A nanobody against a Carboxydocella nucleotidyltransferase domain

The starting design is a 120-residue nanobody set against a nucleotidyltransferase domain-containing protein from Carboxydocella. All structures and binding outcomes here are computed predictions, and none is measured at the bench.

Target sequence: MCYNKIKQLNQKAVIKMNEDVIQEMVNAIRTKFNPEQIIVFGSWARGEANEDSDIDFLVIMPDEIPNKRFLQIEIRKALRGFAIPKDVVVLSKNEISKYKNINGLVYKNALEEGRVYYGR

Starting nanobody: EVQLAESGGGLVEPGGSLRLSCAASGRGSKVYTMGWGRQAPGKQRELVATINIRGYTYYVDSVKGRFTISRDNAKNTVYLQMNSLKPEDTAVYYCNALSLDEDGVLHNSWGQGTQVTVSS

Co-folded model of the target and the binder:
Amino acid sequence: MCYNKIKQLNQKAVIKMNEDVIQEMVNAIRTKFNPEQIIVFGSWARGEANEDSDIDFLVIMPDEIPNKRFLQIEIRKALRGFAIPKDVVVLSKNEISKYKNINGLVYKNALEEGRVYYGR
Amino acid sequence: EVQLAESGGGLVEPGGSLRLSCAASGRGSKVYTMGWGRQAPGKQRELVATINIRGYTYYVDSVKGRFTISRDNAKNTVYLQMNSLKPEDTAVYYCNALSLDEDGVLHNSWGQGTQVTVSS
């Protein structure tokens, strides 16, 4: 088996394994925090991910978030058992209107490229 | 928020095919992700497939290889081609859309549903 064929097979196996882990991480977030939606964005959503890539989560809450930084920490704690690098961004569905500058642009890009893994 | 109009449900034999469609309408709203959920009798609604504005898709494992989601961004219309249907696919299928209104408020909208019945 030539090197290029072995490399392609290994990449598919890594991608499949990471997709399964992403679904488990999504389940951990939804069952504990009951969000409105969970979106995967960034390199994983664009199909550009490798085994060193972070999984970028956008977690959309149905209601205003009293302490966003605390919630992001609690979600990251719930994900500590997963060995894949991850990053978590949390917002309420009304917060996008507050961020008409660069932050608003980042959220809109995440909505455009993101894949919705959970929505209720 | 957007209004969602589903069509294409019906009665089909196992192994058959159906194509669902759903148009989103609403002045001033931008539709980012569209998708389909389904609810079987006595069960919670589950997300089945989604497609973002760039055409990136997500499918639950139970439908991969059998269902294909697609969209026409110009018409804000999403389609679900359902092949190799099984009795387990019997459910009310709901169109879903994630959109921003003119005020930057994020809406997660669900349609009225269309019945799909797979039975001999």

Numbering runs sequentially along each chain, without an antibody scheme, and every substitution is in the binder. CDR1 and CDR2 cover the end of a target helix, L111 to E113, and the strand that follows it. Here the binder's N52 hydrogen-bonds to the backbone, while its T33 and T50 rest against the target's V116. CDR3 lays L106 among the target's I60, K93, I96 and L111, and its N108 makes polar contacts with the target's E36, Q37 and R120. Each trial is built on and compared with the best design so far, the template.

Trial 1 pairs I53R in CDR2 with D103S in CDR3, and predicted binding is essentially unchanged. The arginine forms a salt bridge with the target's E112, which the isoleucine simply leaned against. Position 103 only grazes the target's S97 either way. An exposed ion pair may repay little more than the cost of shedding water. The template stays.

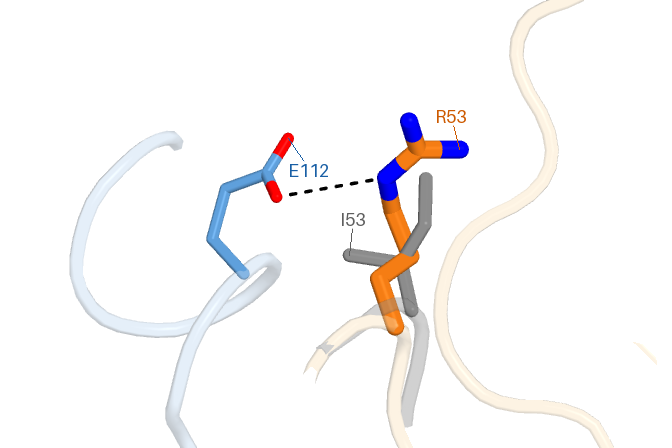
I53R beside the target's E112, with the old side chain gray, the new one orange and target residues blue. The close-ups each come from a single predicted structure, whose polar contacts are dashed; the text counts only contacts that most of the models share.

Trial 2 combines Y56W in CDR2 with L106F in CDR3, and the modelled interface improves. The tryptophan keeps the tyrosine's contact with the target's A45 and trades R115 for R46 and E113. The phenylalanine stays against the target's K93, I96 and L111 but leaves I60, and the backbone hydrogen bond moves from K93 to S97. The broad indole plausibly suits the long side chains around it, though either substitution could be responsible. Both enter the template.

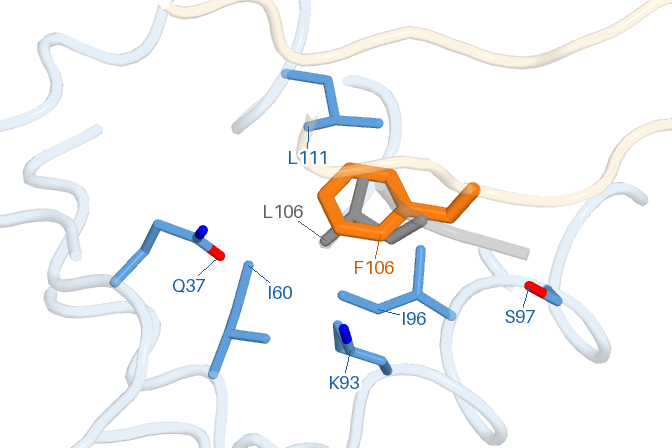
L106F among the target's I60, K93, I96, S97 and L111.

Trial 3 makes Y32F in CDR1 and the reversion F106L, for a predicted loss. Without its hydroxyl, residue 32 still lies against the target's L111 and E112. The leucine holds the target's I96 and L111 but lacks the contact with K93 and the bond to S97. That looser seating may matter, but its effect cannot be separated from Y32F, and neither is kept.

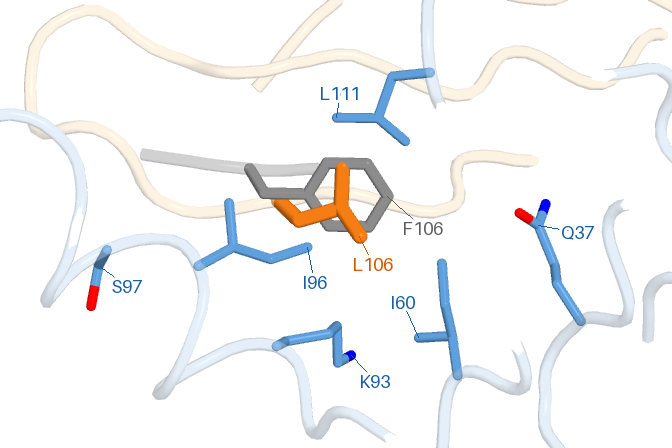
F106L with the target's K93, I96, S97 and L111.

In trial 4, T50W alone is predicted to impair binding severely. The CDR2 threonine touches the target's V116 and hydrogen-bonds to its backbone, whereas tryptophan keeps only the touch. The likely difficulty is fitting so large a ring where the binder lies close to the target strand. T50 stays.

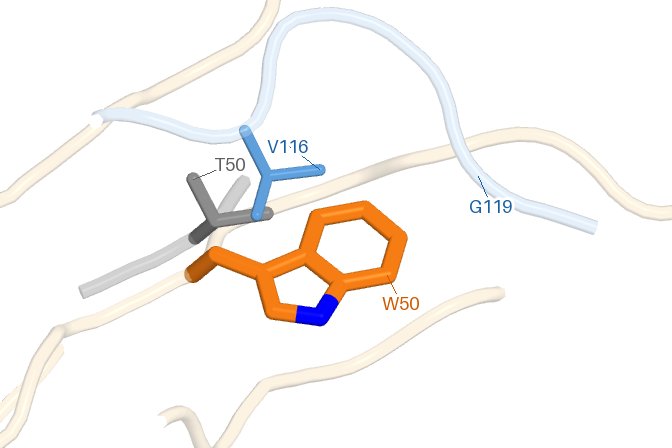
T50W near the target's V116 and G119.

Trial 5 brings N52L, W56H and N108K together, and the modelled interface deteriorates sharply. No reliable placement emerges, so only the old contacts can be read. Leucine cannot reproduce the bonds from the binder's N52 to the backbone of the target's E113 and G114. Histidine offers less surface to the target's A45 and R46, and lysine would bring a positive charge near its R120. Any of these could contribute, and all are dropped.

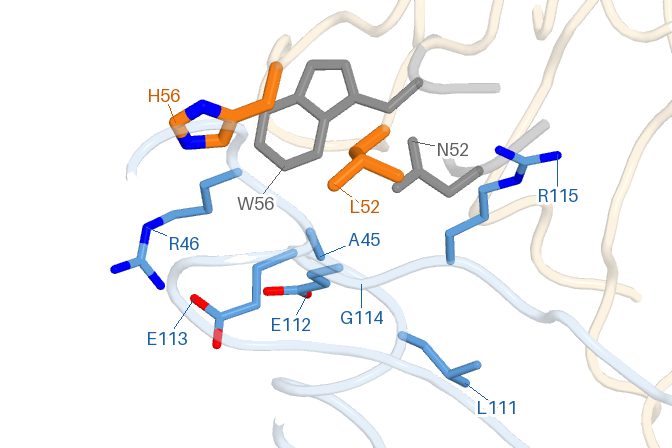
N52L and W56H with the target's A45, R46 and L111 through R115.

Trial 6, with T33N in CDR1 and L98F in CDR3, gives a weaker modelled interaction. Asparagine still meets the target's V116, while phenylalanine extends the leucine's contact with the target's Q37 to L111 and V116. The added contacts do not explain the loss, although a polar amide against valine or a crowded ring might. The template is unchanged.

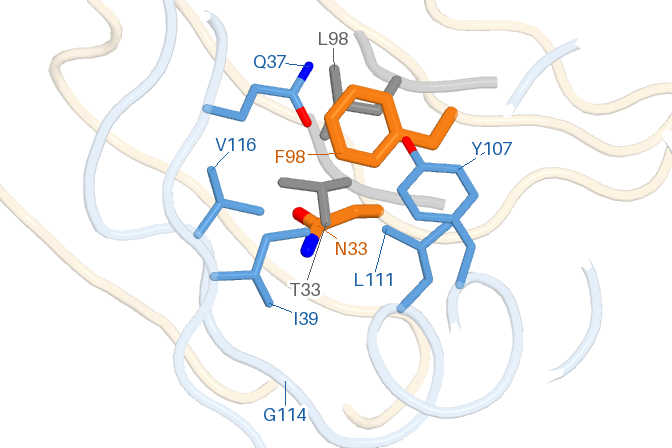
L98F and T33N with the target's Q37, I39, L111 and V116.

Trial 7 tests R54Y in CDR2 with F106W, and there is no clear predicted change. Tyrosine stays against the target's E113 but gives up the arginine's salt bridge. The pose shifts, and the tryptophan leaves the target's K93 and I96 to lie against Y99, K108, L111 and E112. Perhaps the larger ring needs a different seat, but the new arrangement offers no evident advantage and is not adopted.

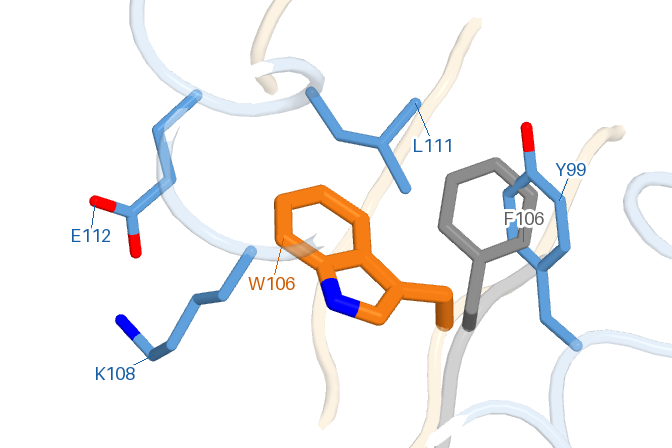
F106W with the target's Y99, K108, L111 and E112, the old binder laid onto the new pose.

Trial 8 introduces Y32E, T50Q and W56F, with a large predicted loss. The complex cannot be modelled with confidence. Glutamate would put a negative charge where the tyrosine lies against the target's E112, glutamine lengthens the side chain beside its V116, and phenylalanine shrinks the ring over its A45 and R46. Repulsion and crowding are reasonable suspects, but no single substitution can be blamed. None is retained.

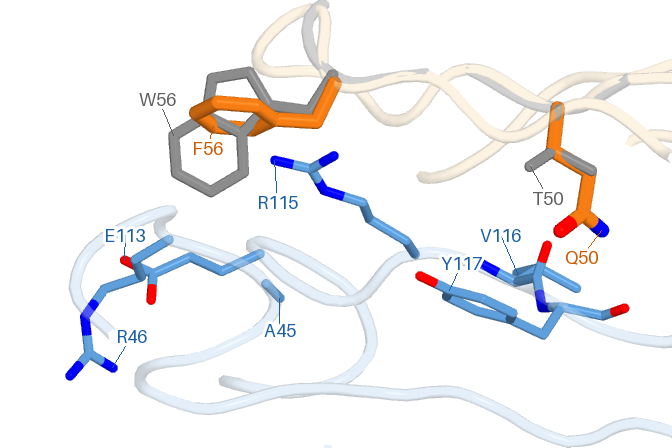
W56F and T50Q near the target's A45, R46, E113 and V116, the variant laid onto the earlier design's pose.

In trial 9, G104D on its own is predicted to improve binding. The CDR3 glycine only brushes the target's S97 and K100, whereas aspartate settles against K100. An acid suits a lysine neighbour, but the benefit could as well come from added surface or a less flexible loop. D104 joins the template.

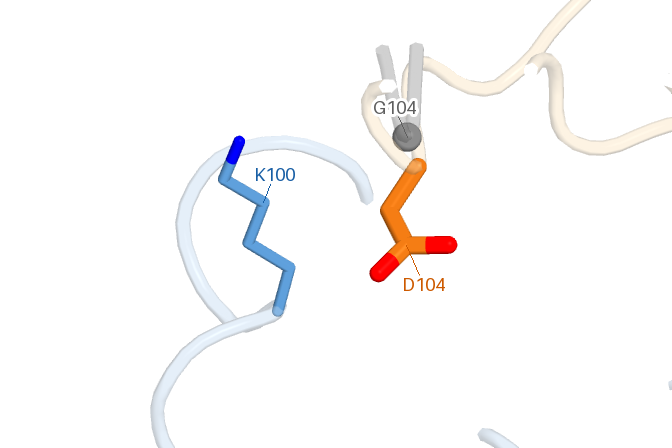
G104D beside the target's K100.

Trial 10 makes I53L and D104I, and the modelled interaction holds about level. Leucine draws back from the target's E112, while isoleucine lies against its K100 as the aspartate did. Lysine has a long hydrocarbon stem, so this suggests that position 104 can engage it without a charge. The template keeps I53 and D104.

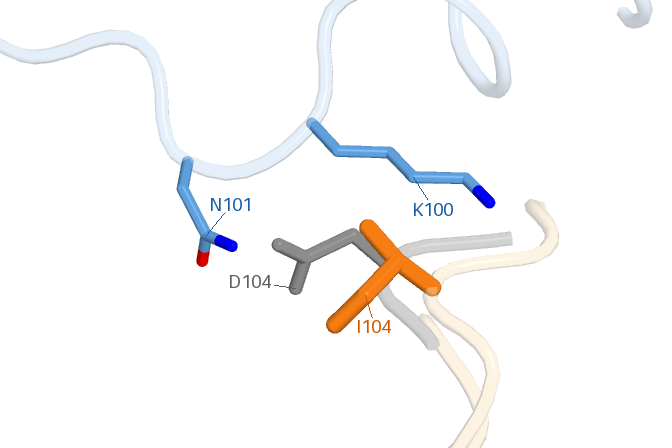
D104I near the target's K100 and N101.

Trial 11 combines Y58Q in CDR2 with F106L and N108F, and the modelled interaction gets stronger. Glutamine gives up the tyrosine's hydrogen bond to the target's Q23, bonds to Y117 instead and also touches R115. Leucine keeps the same nonpolar contacts as the phenylalanine it replaces, with the backbone bond returning from the target's S97 to K93. At 108, polar links to the target's E36 and R120 give way to a ring lying across Q37, V116 and G119.

Covering that strand surface is a plausible source of the gain, though the three substitutions are not separated. The binder's T50 also loses its contacts with the target's V116, so its hydrogen bond appears dispensable. Since F106L was part of a predicted loss in trial 3, its effect may depend on the accompanying changes. All three are carried forward.

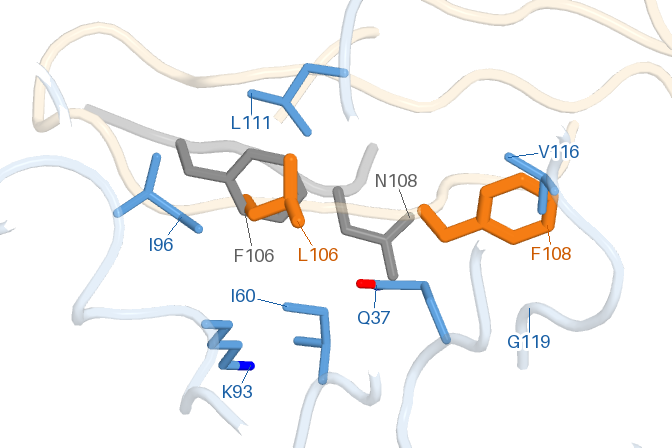
F106L and N108F with the target's Q37, I60, K93, I96, L111, V116 and G119.

Trial 12 pairs L98F with L106V and is predicted to impair binding. The phenylalanine reaches beyond the target's Q37 to I39, I60 and L111. The shorter valine keeps the backbone bond with the target's K93 but no longer reaches L111, and the binder's L100 loses that contact too. A ring at 98 may disturb how CDR3 sits, which would also fit trial 6, but it is not tested alone. Both leucines stay.

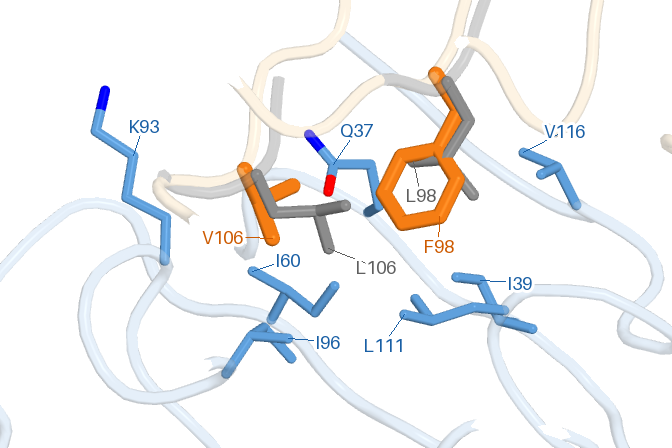
L106V and L98F among the target's Q37, I39, I60, K93, I96 and L111.

With N52H and the CDR3 substitution V105F, trial 13 produces a steep predicted loss. The binder finds no dependable position. In the template, its N52 bonds to the backbone of the target's E112 and E113, and its V105 rests on the target's K93. Histidine can form hydrogen bonds, but probably not with the geometry of the small amide. V105F may also contribute, and both are discarded.

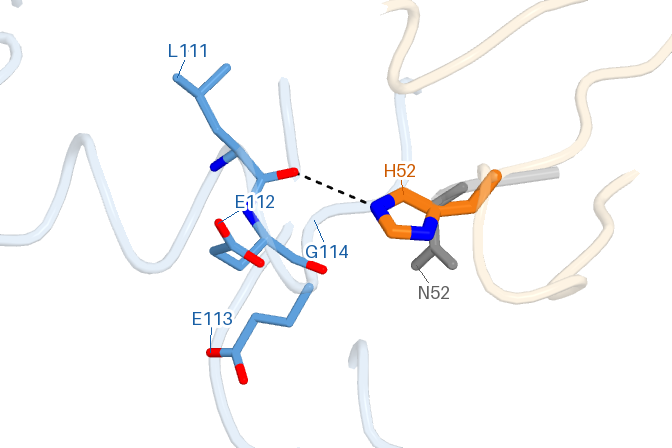
N52H with the target's L111, E112, E113 and G114.

Trial 14 is T57A alone, which leaves predicted binding much as it was. Neither side chain makes a lasting contact with the target from this CDR2 position, so there is presumably little to lose. The template keeps threonine.

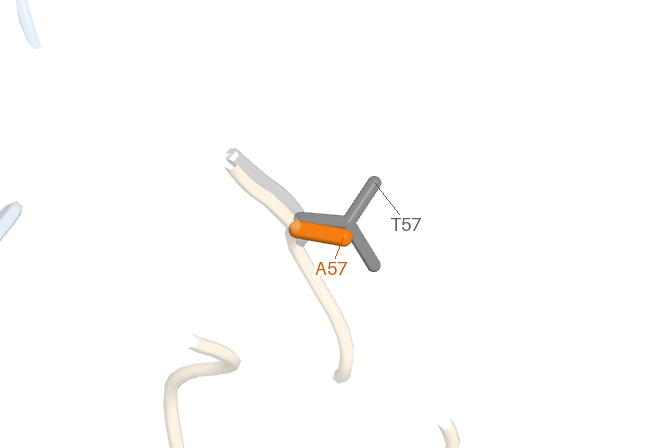
T57A, with no target residue close enough to be drawn.

Trial 15 combines T57A with L100M and the reversion F108N, and the modelled interface deteriorates. The backbone at 57 now bonds to the target's R115, while methionine keeps the target's I96 but loses L111. Asparagine restores hydrogen bonds to the target's E36, Q37 and R120 at the expense of the ring's cover over V116 and G119. As T57A alone is neutral, the CDR3 changes are the likelier cause, suggesting that these polar bonds do not replace nonpolar contact. None is kept.

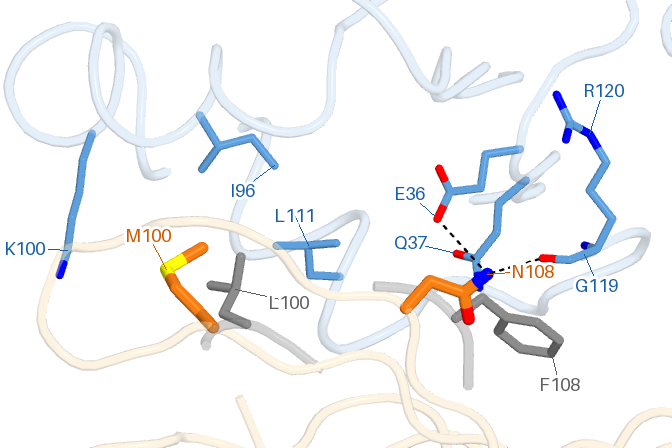
F108N and L100M with the target's E36, Q37, I96, L111, G119 and R120.

In trial 16, N52K by itself brings a large predicted loss. Again the complex has no trustworthy arrangement. Lysine might seem a match for the target's E112 and E113, but the asparagine bonds to their backbone, and a long charged chain probably cannot fit that spacing. This isolates position 52 and agrees with the trials containing leucine and histidine there. N52 stays.

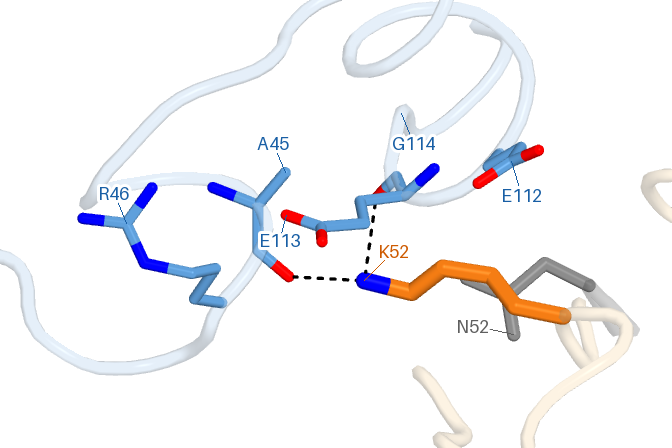
N52K near the target's A45, R46, E112, E113 and G114.

Trial 17 makes T33Y, R54N and F108Y, and the modelled interaction gets much weaker. Y33 reaches past the target's V116 to bond with the backbone of A110, L111 and G114, while the binder's N52 loses its hold on E112. N54 lacks the salt bridge to the target's E113, and Y108 leaves the target's V116 for R120. Since removing that bridge is tolerated in trial 7, intrusion by Y33 or the shift at 108 seems more likely to matter. The template stands.

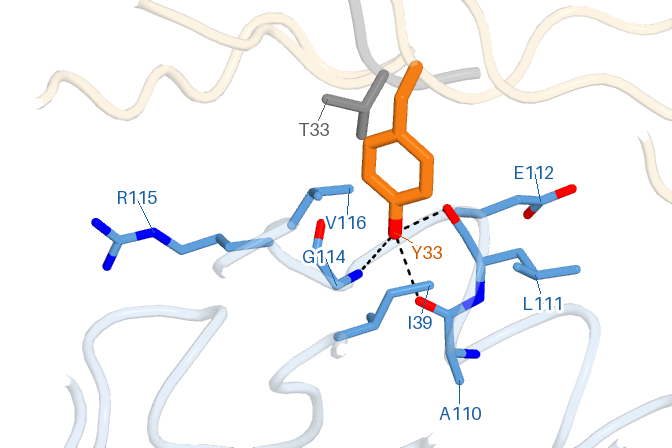
T33Y among the target's A110, L111, E112, G114 and V116.

Trial 18 combines Y32I, I53S and the reversion D104G, with no appreciable predicted gain or loss. Isoleucine keeps the target's L111 but not E112, whose backbone now bonds to the serine. Glycine gives up the salt bridge that D104 makes with the target's K100 in this template. New contacts with the target's E112, from the binder's K30 and R54, may compensate, so the benefit of D104 seems to depend on context. These substitutions are not adopted.

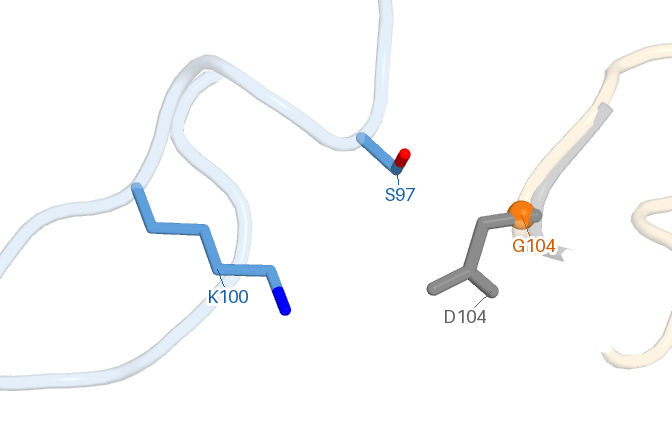
D104G beside the target's S97 and K100.

The best design is the template from trial 11, which differs from the start by Y56W, Y58Q, G104D and N108F. Its interface is confidently modelled, and it is predicted to bind far better than the starting nanobody.

Final nanobody: EVQLAESGGGLVEPGGSLRLSCAASGRGSKVYTMGWGRQAPGKQRELVATINIRGWTQYVDSVKGRFTISRDNAKNTVYLQMNSLKPEDTAVYYCNALSLDEDDVLHFSWGQGTQVTVSS

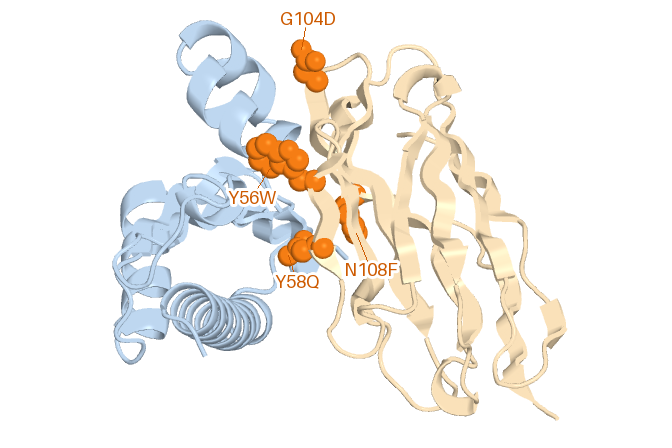
The final complex, with the target pale blue, the binder pale orange and side chains that differ from the start as orange spheres.

For this target, the predictions favor compact side chains where the binder meets the helix end and the strand. The clearest requirement is asparagine at binder position 52, bonding to the backbone around the target's E112 and E113, with small threonines nearby at 33 and 50. Around this centre they favor tryptophan at 56 over the target's A45 and R46, glutamine at 58 against its Y117, and phenylalanine at 108 across its Q37 and V116, although each arrives with other changes.

In CDR3, the predictions favor leucines at 98 and 100 and leucine or phenylalanine at 106, the last two positions covering the target's I96 and L111. Aspartate at 104 beside the target's K100 helps, though its charge does not appear essential. Positions 53 and 57 seem tolerant. The clearest things to avoid are bulk at 50 and replacement of N52, with weaker evidence against rings at 33 and 98 and an acid at 32. Extra salt bridges or hydrogen bonds bring no dependable predicted gain, and preserving the close fit appears to matter more.